Target, a DUF2442 domain-containing protein from Actinomycetota: MEMQHVYLPDSWVLAVETDATRVCFVLEAVLTPEHPRYYSPPKSGEQYAYARMRWCLRGEVHWNDGPNLDRPATDATGGVDFGNIYAWFEESGVDHIEGEWGAVTVRNALHSVEYLDPPR

Starting binder, a nanobody numbered sequentially along its chain: QVQLQESGGGLVQAGGSLRLSCAASRSDIRFYVMNWYRQPPGMQRELVATIAVVATTIYADSVKGRFTISRDRARNTVYLQMNSLKPEDTGVYYCNARGAFPPYAGENNYWGQGTQVTVSS

Backbone model:
Amino acid sequence: MEMQHVYLPDSWVLAVETDATRVCFVLEAVLTPEHPRYYSPPKSGEQYAYARMRWCLRGEVHWNDGPNLDRPATDATGGVDFGNIYAWFEESGVDHIEGEWGAVTVRNALHSVEYLDPPR
Amino acid sequence: QVQLQESGGGLVQAGGSLRLSCAASRSDIRFYVMNWYRQPPGMQRELVATIAVVATTIYADSVKGRFTISRDRARNTVYLQMNSLKPEDTGVYYCNARGAFPPYAGENNYWGQGTQVTVSS
Repeated sequence: MEMQHVYLPDSWVLAVETDATRVCFVLEAVLTPEHPRYYSPPKSGEQYAYARMRWCLRGEVHWNDGPNLDRPATDATGGVDFGNIYAWFEESGVDHIEGEWGAVTVRNALHSVEYLDPPR
Repeated sequence: QVQLQESGGGLVQAGGSLRLSCAASRSDIRFYVMNWYRQPPGMQRELVATIAVVATTIYADSVKGRFTISRDRARNTVYLQMNSLKPEDTGVYYCNARGAFPPYAGENNYWGQGTQVTVSS
């Protein structure tokens, strides 16, 4: 699965798009070398390879906390984000996802990833 | 690297209550999904309750409404409050800390020694 080679702890959530049947995370995703879109970072000062993506979970959506989207953070370059994903795990056919923006579950989720930039 | 120590088990009559504690050391549990498992006599270990990093709690159907998982971040401790106990709740209860993401769960999967709970009829 494409998300298994994304290092979520250091990936940034740029947006959360949600309704009763889906939750999508727009990410500045940190890639591990096994990812199909991985590239060697171009300089010794850059630590990661990145891809912008929309990761969607489609199923029965329930929010246990939030979504808390009214106070985005601003990074040092002026970019706006909602922090990171702190947890993603599955129990009994339910995906559980948590972060600064809240805690959400998606029962019987179908996952998809759409890349938002061309490959490098 | 997380060390876990359970306490609070014992012998109790059906209908009674116990509170289990899981004290953690060497790492802050706020970064882990914390679980209680139990192993009934002669049976496989089964998940009882989960408390995730932010807010999510999960319970086995057999304990919903009777058991409550919670944590005290200042004490680095997870609790399992067990009410309306039944003989079928008898078993060794284990605290477990696991990684908050699927790629890391197997490498960051720590267990306590267990505490015995015995519910007499």

The site centers on the target's strand residues Y86 to E91 and D95 to G99, with L8 and P9 nearby. The binder's CDR2 hydrogen-bonds to target E98, while CDR3 pairs with the backbone of target W88. All structures and binding effects here come from computer modelling, with nothing measured. Each mutant is built on the baseline, the best design so far.

The first mutant is A52->K + I58->T, in CDR2. Both original residues rest on target F89, and I58 also touches E91 and H96. The pair is predicted to be strongly affinity-lowering. No reliable pose emerges. A buried lysine or a smaller, more polar threonine could each spoil the packing around F89.

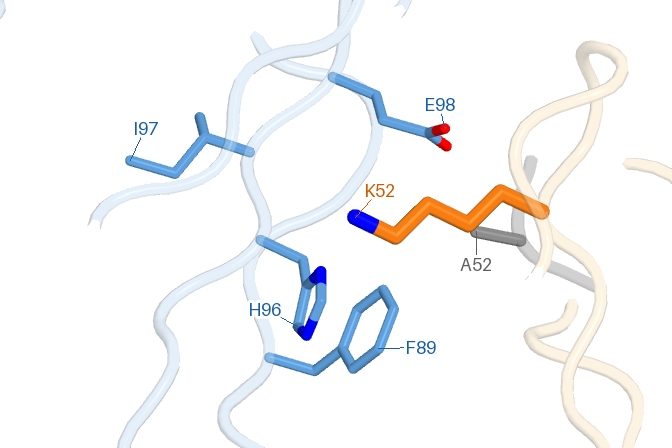
A52->K laid onto the earlier pose near target F89 and H96, with the old side chain gray, the new one orange and target residues blue. Only one of the repeated predictions is pictured each time, with dashes for its possible hydrogen bonds; the discussion ignores those that don't recur across predictions.

A55->L changes a CDR2 residue whose backbone hydrogen-bonds to target E98. Relative to the baseline, it sharply lowers predicted affinity. The complex cannot be placed with confidence, so the cause is uncertain, though leucine may crowd the loop.

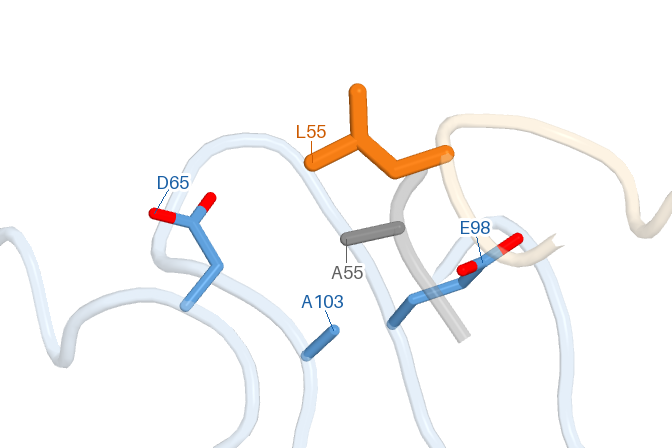
A55->L near target D65, E98 and A103.

A55->K + F101->W revisits that alanine and enlarges the CDR3 phenylalanine lying against target L8, P9 and I85 to W88. This binder should bind less avidly than the baseline. K55 keeps the backbone bond and gains a salt bridge to target D65, but W101 packs only on Y7 and P9, and binder T56 leaves H96. The indole may fit poorly, although the two effects are not separated.

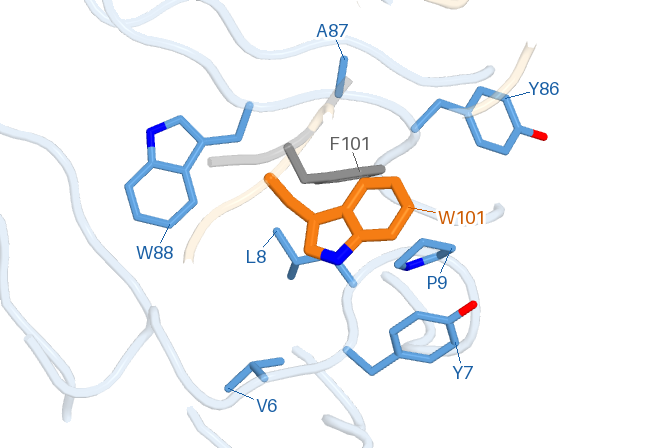
F101->W beside target Y7, L8, P9 and W88.

P102->K replaces a CDR3 proline that only grazes target W88. It appears beneficial to predicted binding. K102 packs on W88, hydrogen-bonds to it backbone to backbone, and forms salt bridges with target E90 and D95, while binder V53 loses Y86. Lysine offers a backbone NH and a positive charge, both absent in proline, which probably suits this acidic strand edge. K102 joins the baseline.

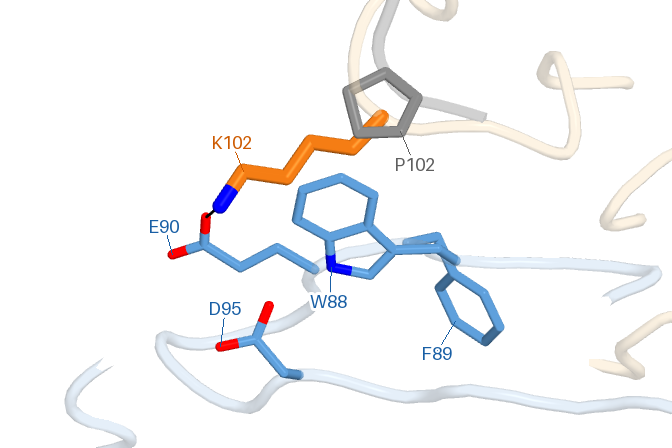
P102->K with target W88, F89, E90 and D95.

Next comes V53->P, at a CDR2 valine that touches target A87 and bonds to E98 through its backbone. Predicted binding is essentially unchanged. Proline keeps A87 but drops the E98 bond, binder T56 loses its bond to N64, and binder V54 gains Y86. Gains and losses may cancel, and valine stays.

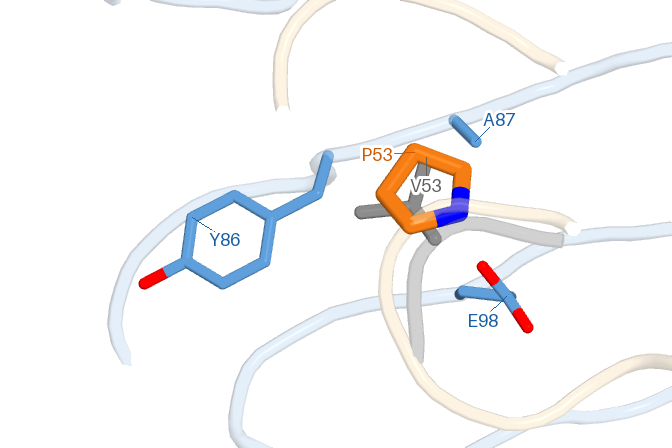
V53->P near target Y86, A87 and E98.

P103->N replaces the next CDR3 proline, which packs on target W88. Once it is made, the modelled interaction is strengthened. N103 retains W88 and hydrogen-bonds to the backbone of target M3 and V6, while binder R98 and K102 settle against F89. The short amide seems well placed to engage the target's N-terminal loop. N103 is carried forward.

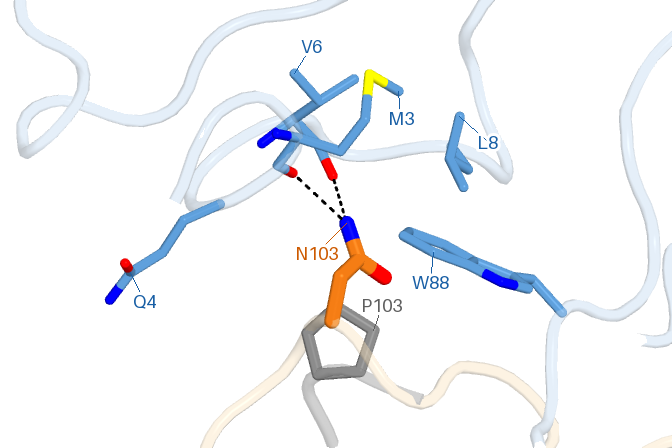
P103->N with target M3, V6 and W88.

F101->L + N103->R alters both that asparagine and the phenylalanine contacting target L8, P9 and I85 to A87. The pair is predicted to be strongly affinity-lowering. L101 trades I85 for W88, and R103 merely brushes Q4, Y7 and P9. Binder R98 and K102 leave F89, and K102 loses D95. Arginine may be too long for the bonds asparagine made, but leucine could share the blame.

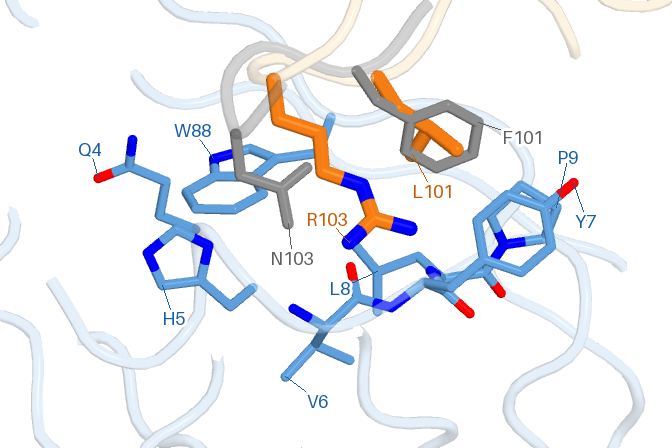
F101->L + N103->R among target Q4, Y7, L8, P9 and W88.

V53->R returns to the valine beside target A87 and E98. Against the baseline, it lowers predicted affinity. R53 keeps those contacts, packs on Y86 and bonds to its backbone, so the contacts do not explain the decline.

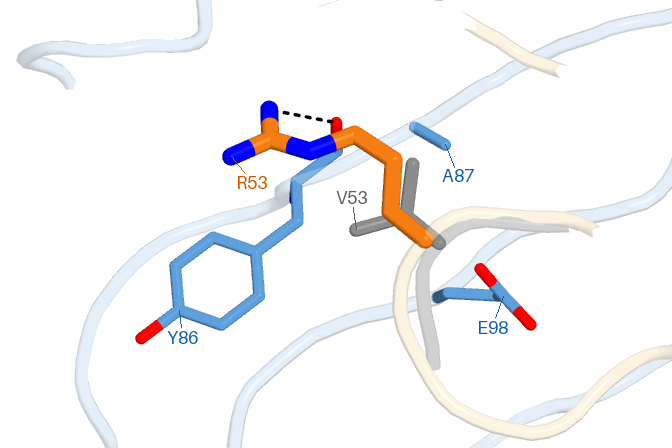
V53->R near target Y86, A87 and E98.

R98->S + K102->P removes two CDR3 charges. Binder R98 touches target F89, bonds to the E90 backbone and pairs with E91; K102 engages W88 to E90 and D95. This mutant should bind less avidly than the baseline. S98 makes no stable contact, P102 keeps only F89, binder L47 leaves E91, and N103 loses its hydrogen bonds. New packing by binder F101 on W88 and Y104 on L8 apparently cannot offset the lost polar contacts.

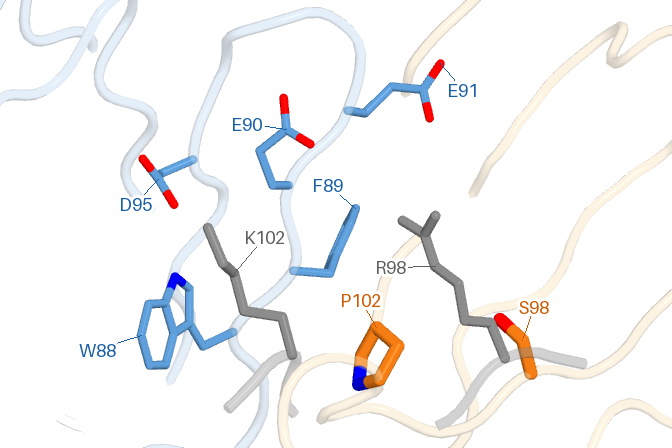
R98->S + K102->P with target W88, E90, E91 and D95.

K102->P alone replaces the lysine that holds target W88, E90 and D95. It appears detrimental to predicted binding. Proline again touches only F89. Binder F101 gains W88, but N103 releases M3 and V6, and Y104 leaves Y7. The lysine therefore seems to position its neighbors as well as make its own bonds.

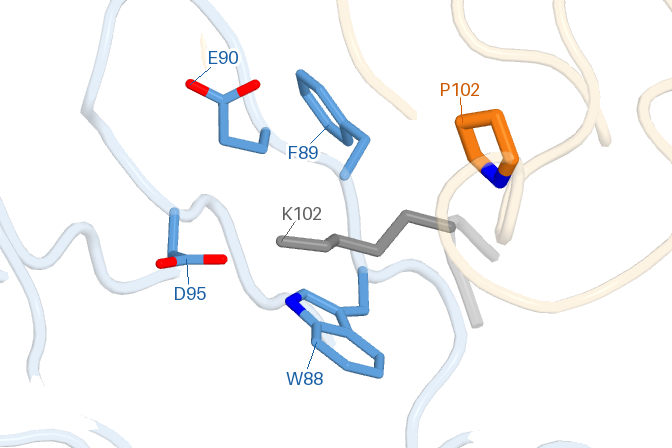
K102->P with target W88, F89, E90 and D95.

Consider F101->D, at the ring packed against target L8, P9 and I85 to A87. It hurts predicted binding. Aspartate only skims the patch, binder R98 and K102 leave F89, and the bridge from K102 to D95 disappears. A short, charged group is probably a poor partner for this largely nonpolar surface.

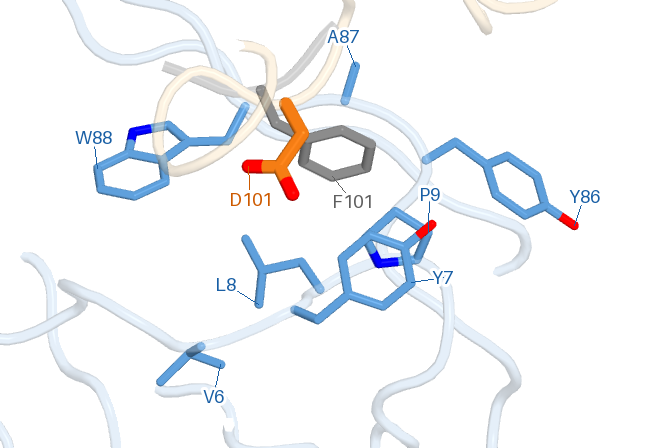
F101->D near target L8, P9, Y86 and W88.

R98->Q replaces the binder arginine contacting target F89, E90 and E91. With it in place, the modelled interaction is about as strong as in the baseline. Glutamine has just a faint contact with F89, suggesting that the E91 salt bridge contributes little, perhaps because water competes for it. R98 stays.

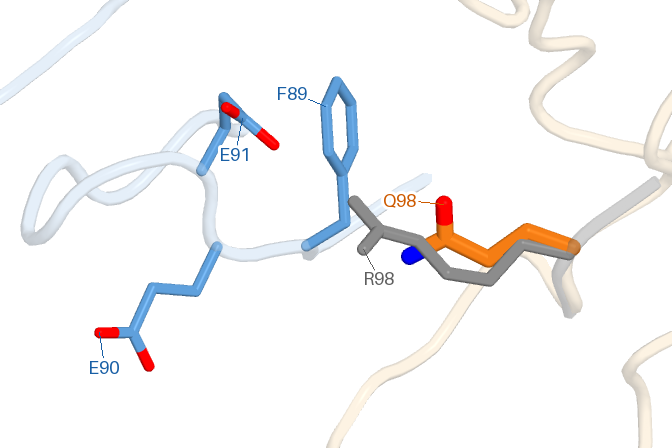
R98->Q near target F89, E90 and E91.

V54->Y + A100->G changes a CDR2 valine on target E98 and G99, and a CDR3 alanine that touches A87 and pairs with the W88 backbone. The mutant is predicted to be strongly affinity-lowering. Y54 adds target Y86 and E100, whereas G100 keeps the backbone bond but loses A87, and binder R98 leaves F89. Tyrosine's bulk, glycine's flexibility or both could be responsible.

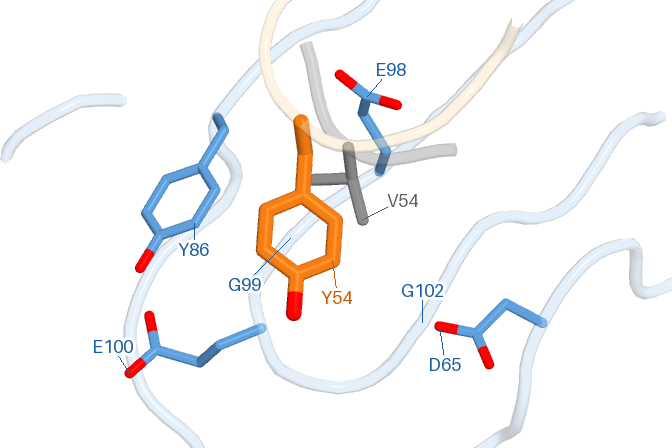
V54->Y near target Y86, E98, G99 and E100.

V54->L + F101->Y enlarges the same valine and adds a hydroxyl to the ring beside target L8, P9 and I85 to A87. Compared with the baseline, it greatly lowers predicted affinity. L54 gains Y86, and Y101 keeps its packing while bonding to the I85 and Y86 backbone. However, binder A55 loses its E98 bond, I58 loses E91 and R98 loses F89. The added bulk may shift CDR2, though neither substitution is isolated.

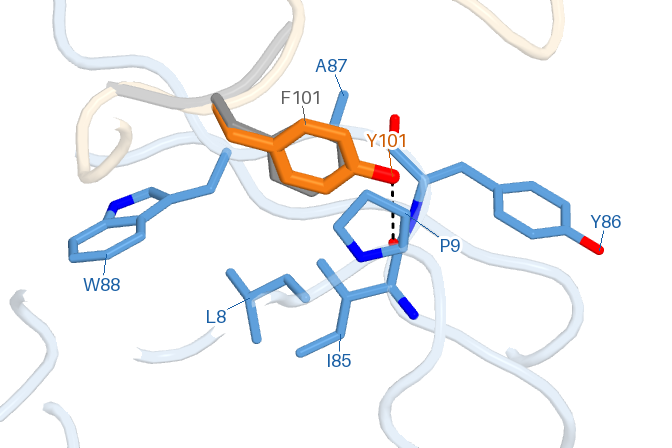
F101->Y with target L8, P9, I85 and Y86.

I58->H replaces the isoleucine resting on target F89, E91 and H96. This binder should bind far less avidly than the baseline. No dependable pose is found. A flat, polar ring may be unable to reproduce isoleucine's nonpolar fit.

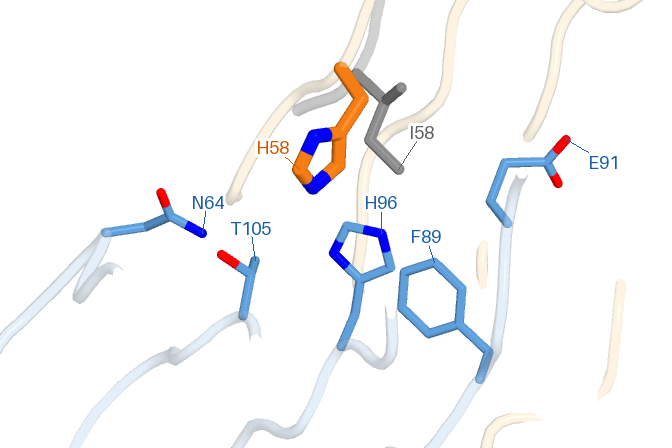
I58->H laid onto the earlier pose near target F89, E91 and H96.

V53->P + A100->T changes two residues touching target A87, whose backbones bond to E98 and W88 respectively. The pair appears beneficial to predicted binding. Both keep A87 and T100 retains the W88 bond, while P53 gives up E98 and binder R98 leaves F89. The contacts show no clear cause. Threonine's strand preference and proline's rigidity might steady the loops. P53 was neutral on an earlier baseline, but T100 is never tested alone. Both are carried forward.

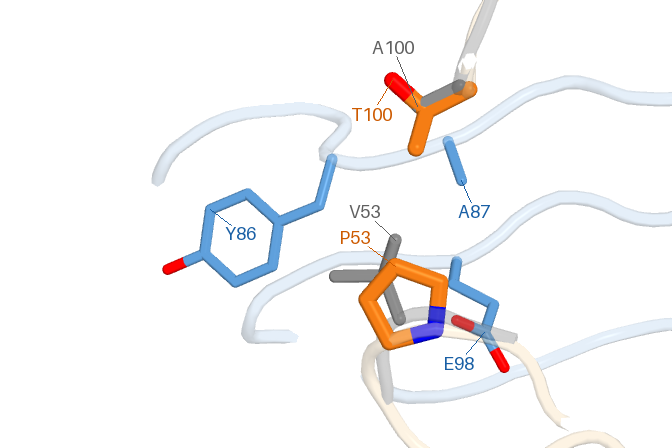
V53->P + A100->T near target Y86, A87 and E98.

Take F101->L by itself, again at the ring on target L8, P9 and I85 to A87. It weakens predicted binding. Leucine gains W88 but loses I85 and Y86, and binder V54 also comes off Y86. It is probably too small to span the patch.

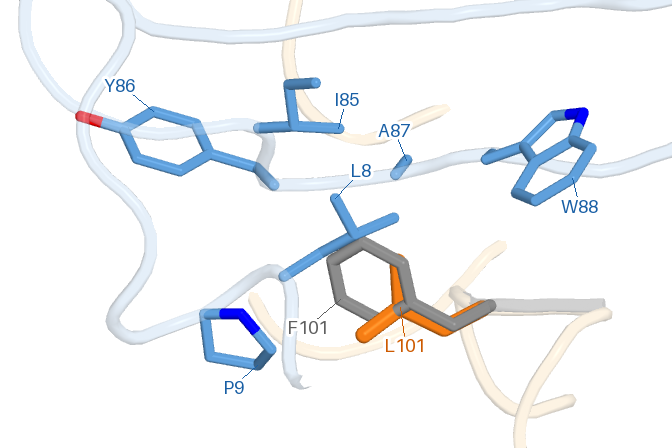
F101->L with target L8, P9, I85, Y86 and W88.

T56->V + I58->P changes the isoleucine on target F89, E91 and H96, and a CDR2 threonine that bonds to N64 and E98 and touches H96. Once these are made, the modelled interaction is severely undermined. No credible pose remains. Valine lacks threonine's hydroxyl and proline may distort the strand, so either could be the cause.

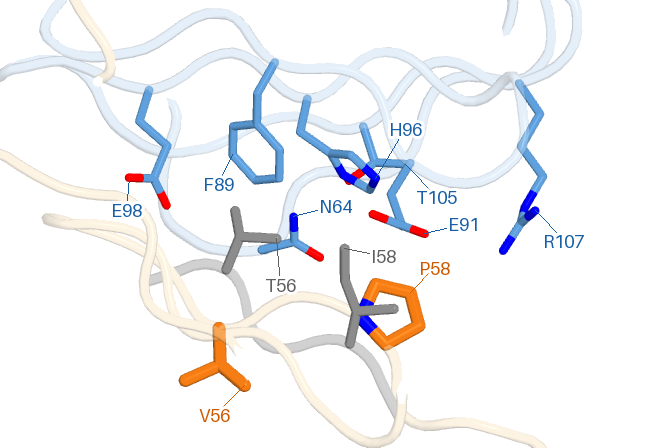
T56->V + I58->P laid onto the earlier pose near target N64, F89, H96 and E98.

The best design carries V53->P + A100->T + P102->K + P103->N. It has a confidently modelled interface and is predicted to bind far better than the start: QVQLQESGGGLVQAGGSLRLSCAASRSDIRFYVMNWYRQPPGMQRELVATIAPVATTIYADSVKGRFTISRDRARNTVYLQMNSLKPEDTGVYYCNARGTFKNYAGENNYWGQGTQVTVSS

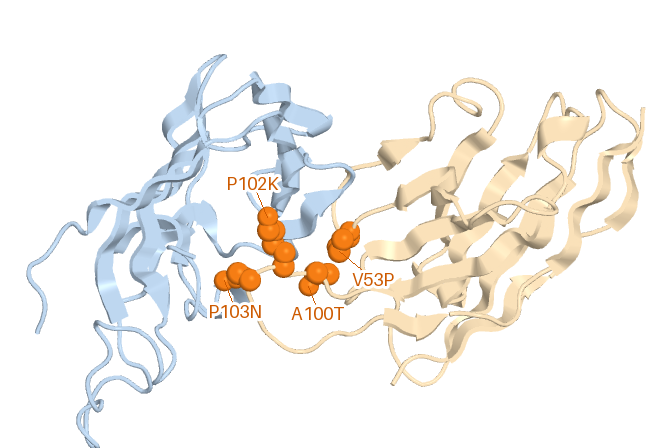
The final complex, with the target pale blue, the binder pale orange and side chains that differ from the start as orange spheres.

For this target, the predictions favor a CDR3 that pairs with the W88 backbone through binder positions 100 and 102. Lysine at 102 reaches target E90 and D95, and asparagine at 103 bonds to the backbone of M3 and V6; proline does worse at both. Phenylalanine at 101 suits the patch around target L8, P9 and Y86, where leucine and aspartate fall short. Threonine at 100 is favored together with proline at 53, while the charge at binder 98 looks dispensable.

In CDR2, the predictions favor keeping A52 and I58 against target F89, and compact V54, A55 and T56 bonded to target E98. They argue against arginine at 53, leucine at 55 and histidine at 58. Larger residues at 54, and tryptophan or tyrosine at 101, are suspect on the evidence of paired substitutions only, and their added contacts do not bring better predicted binding.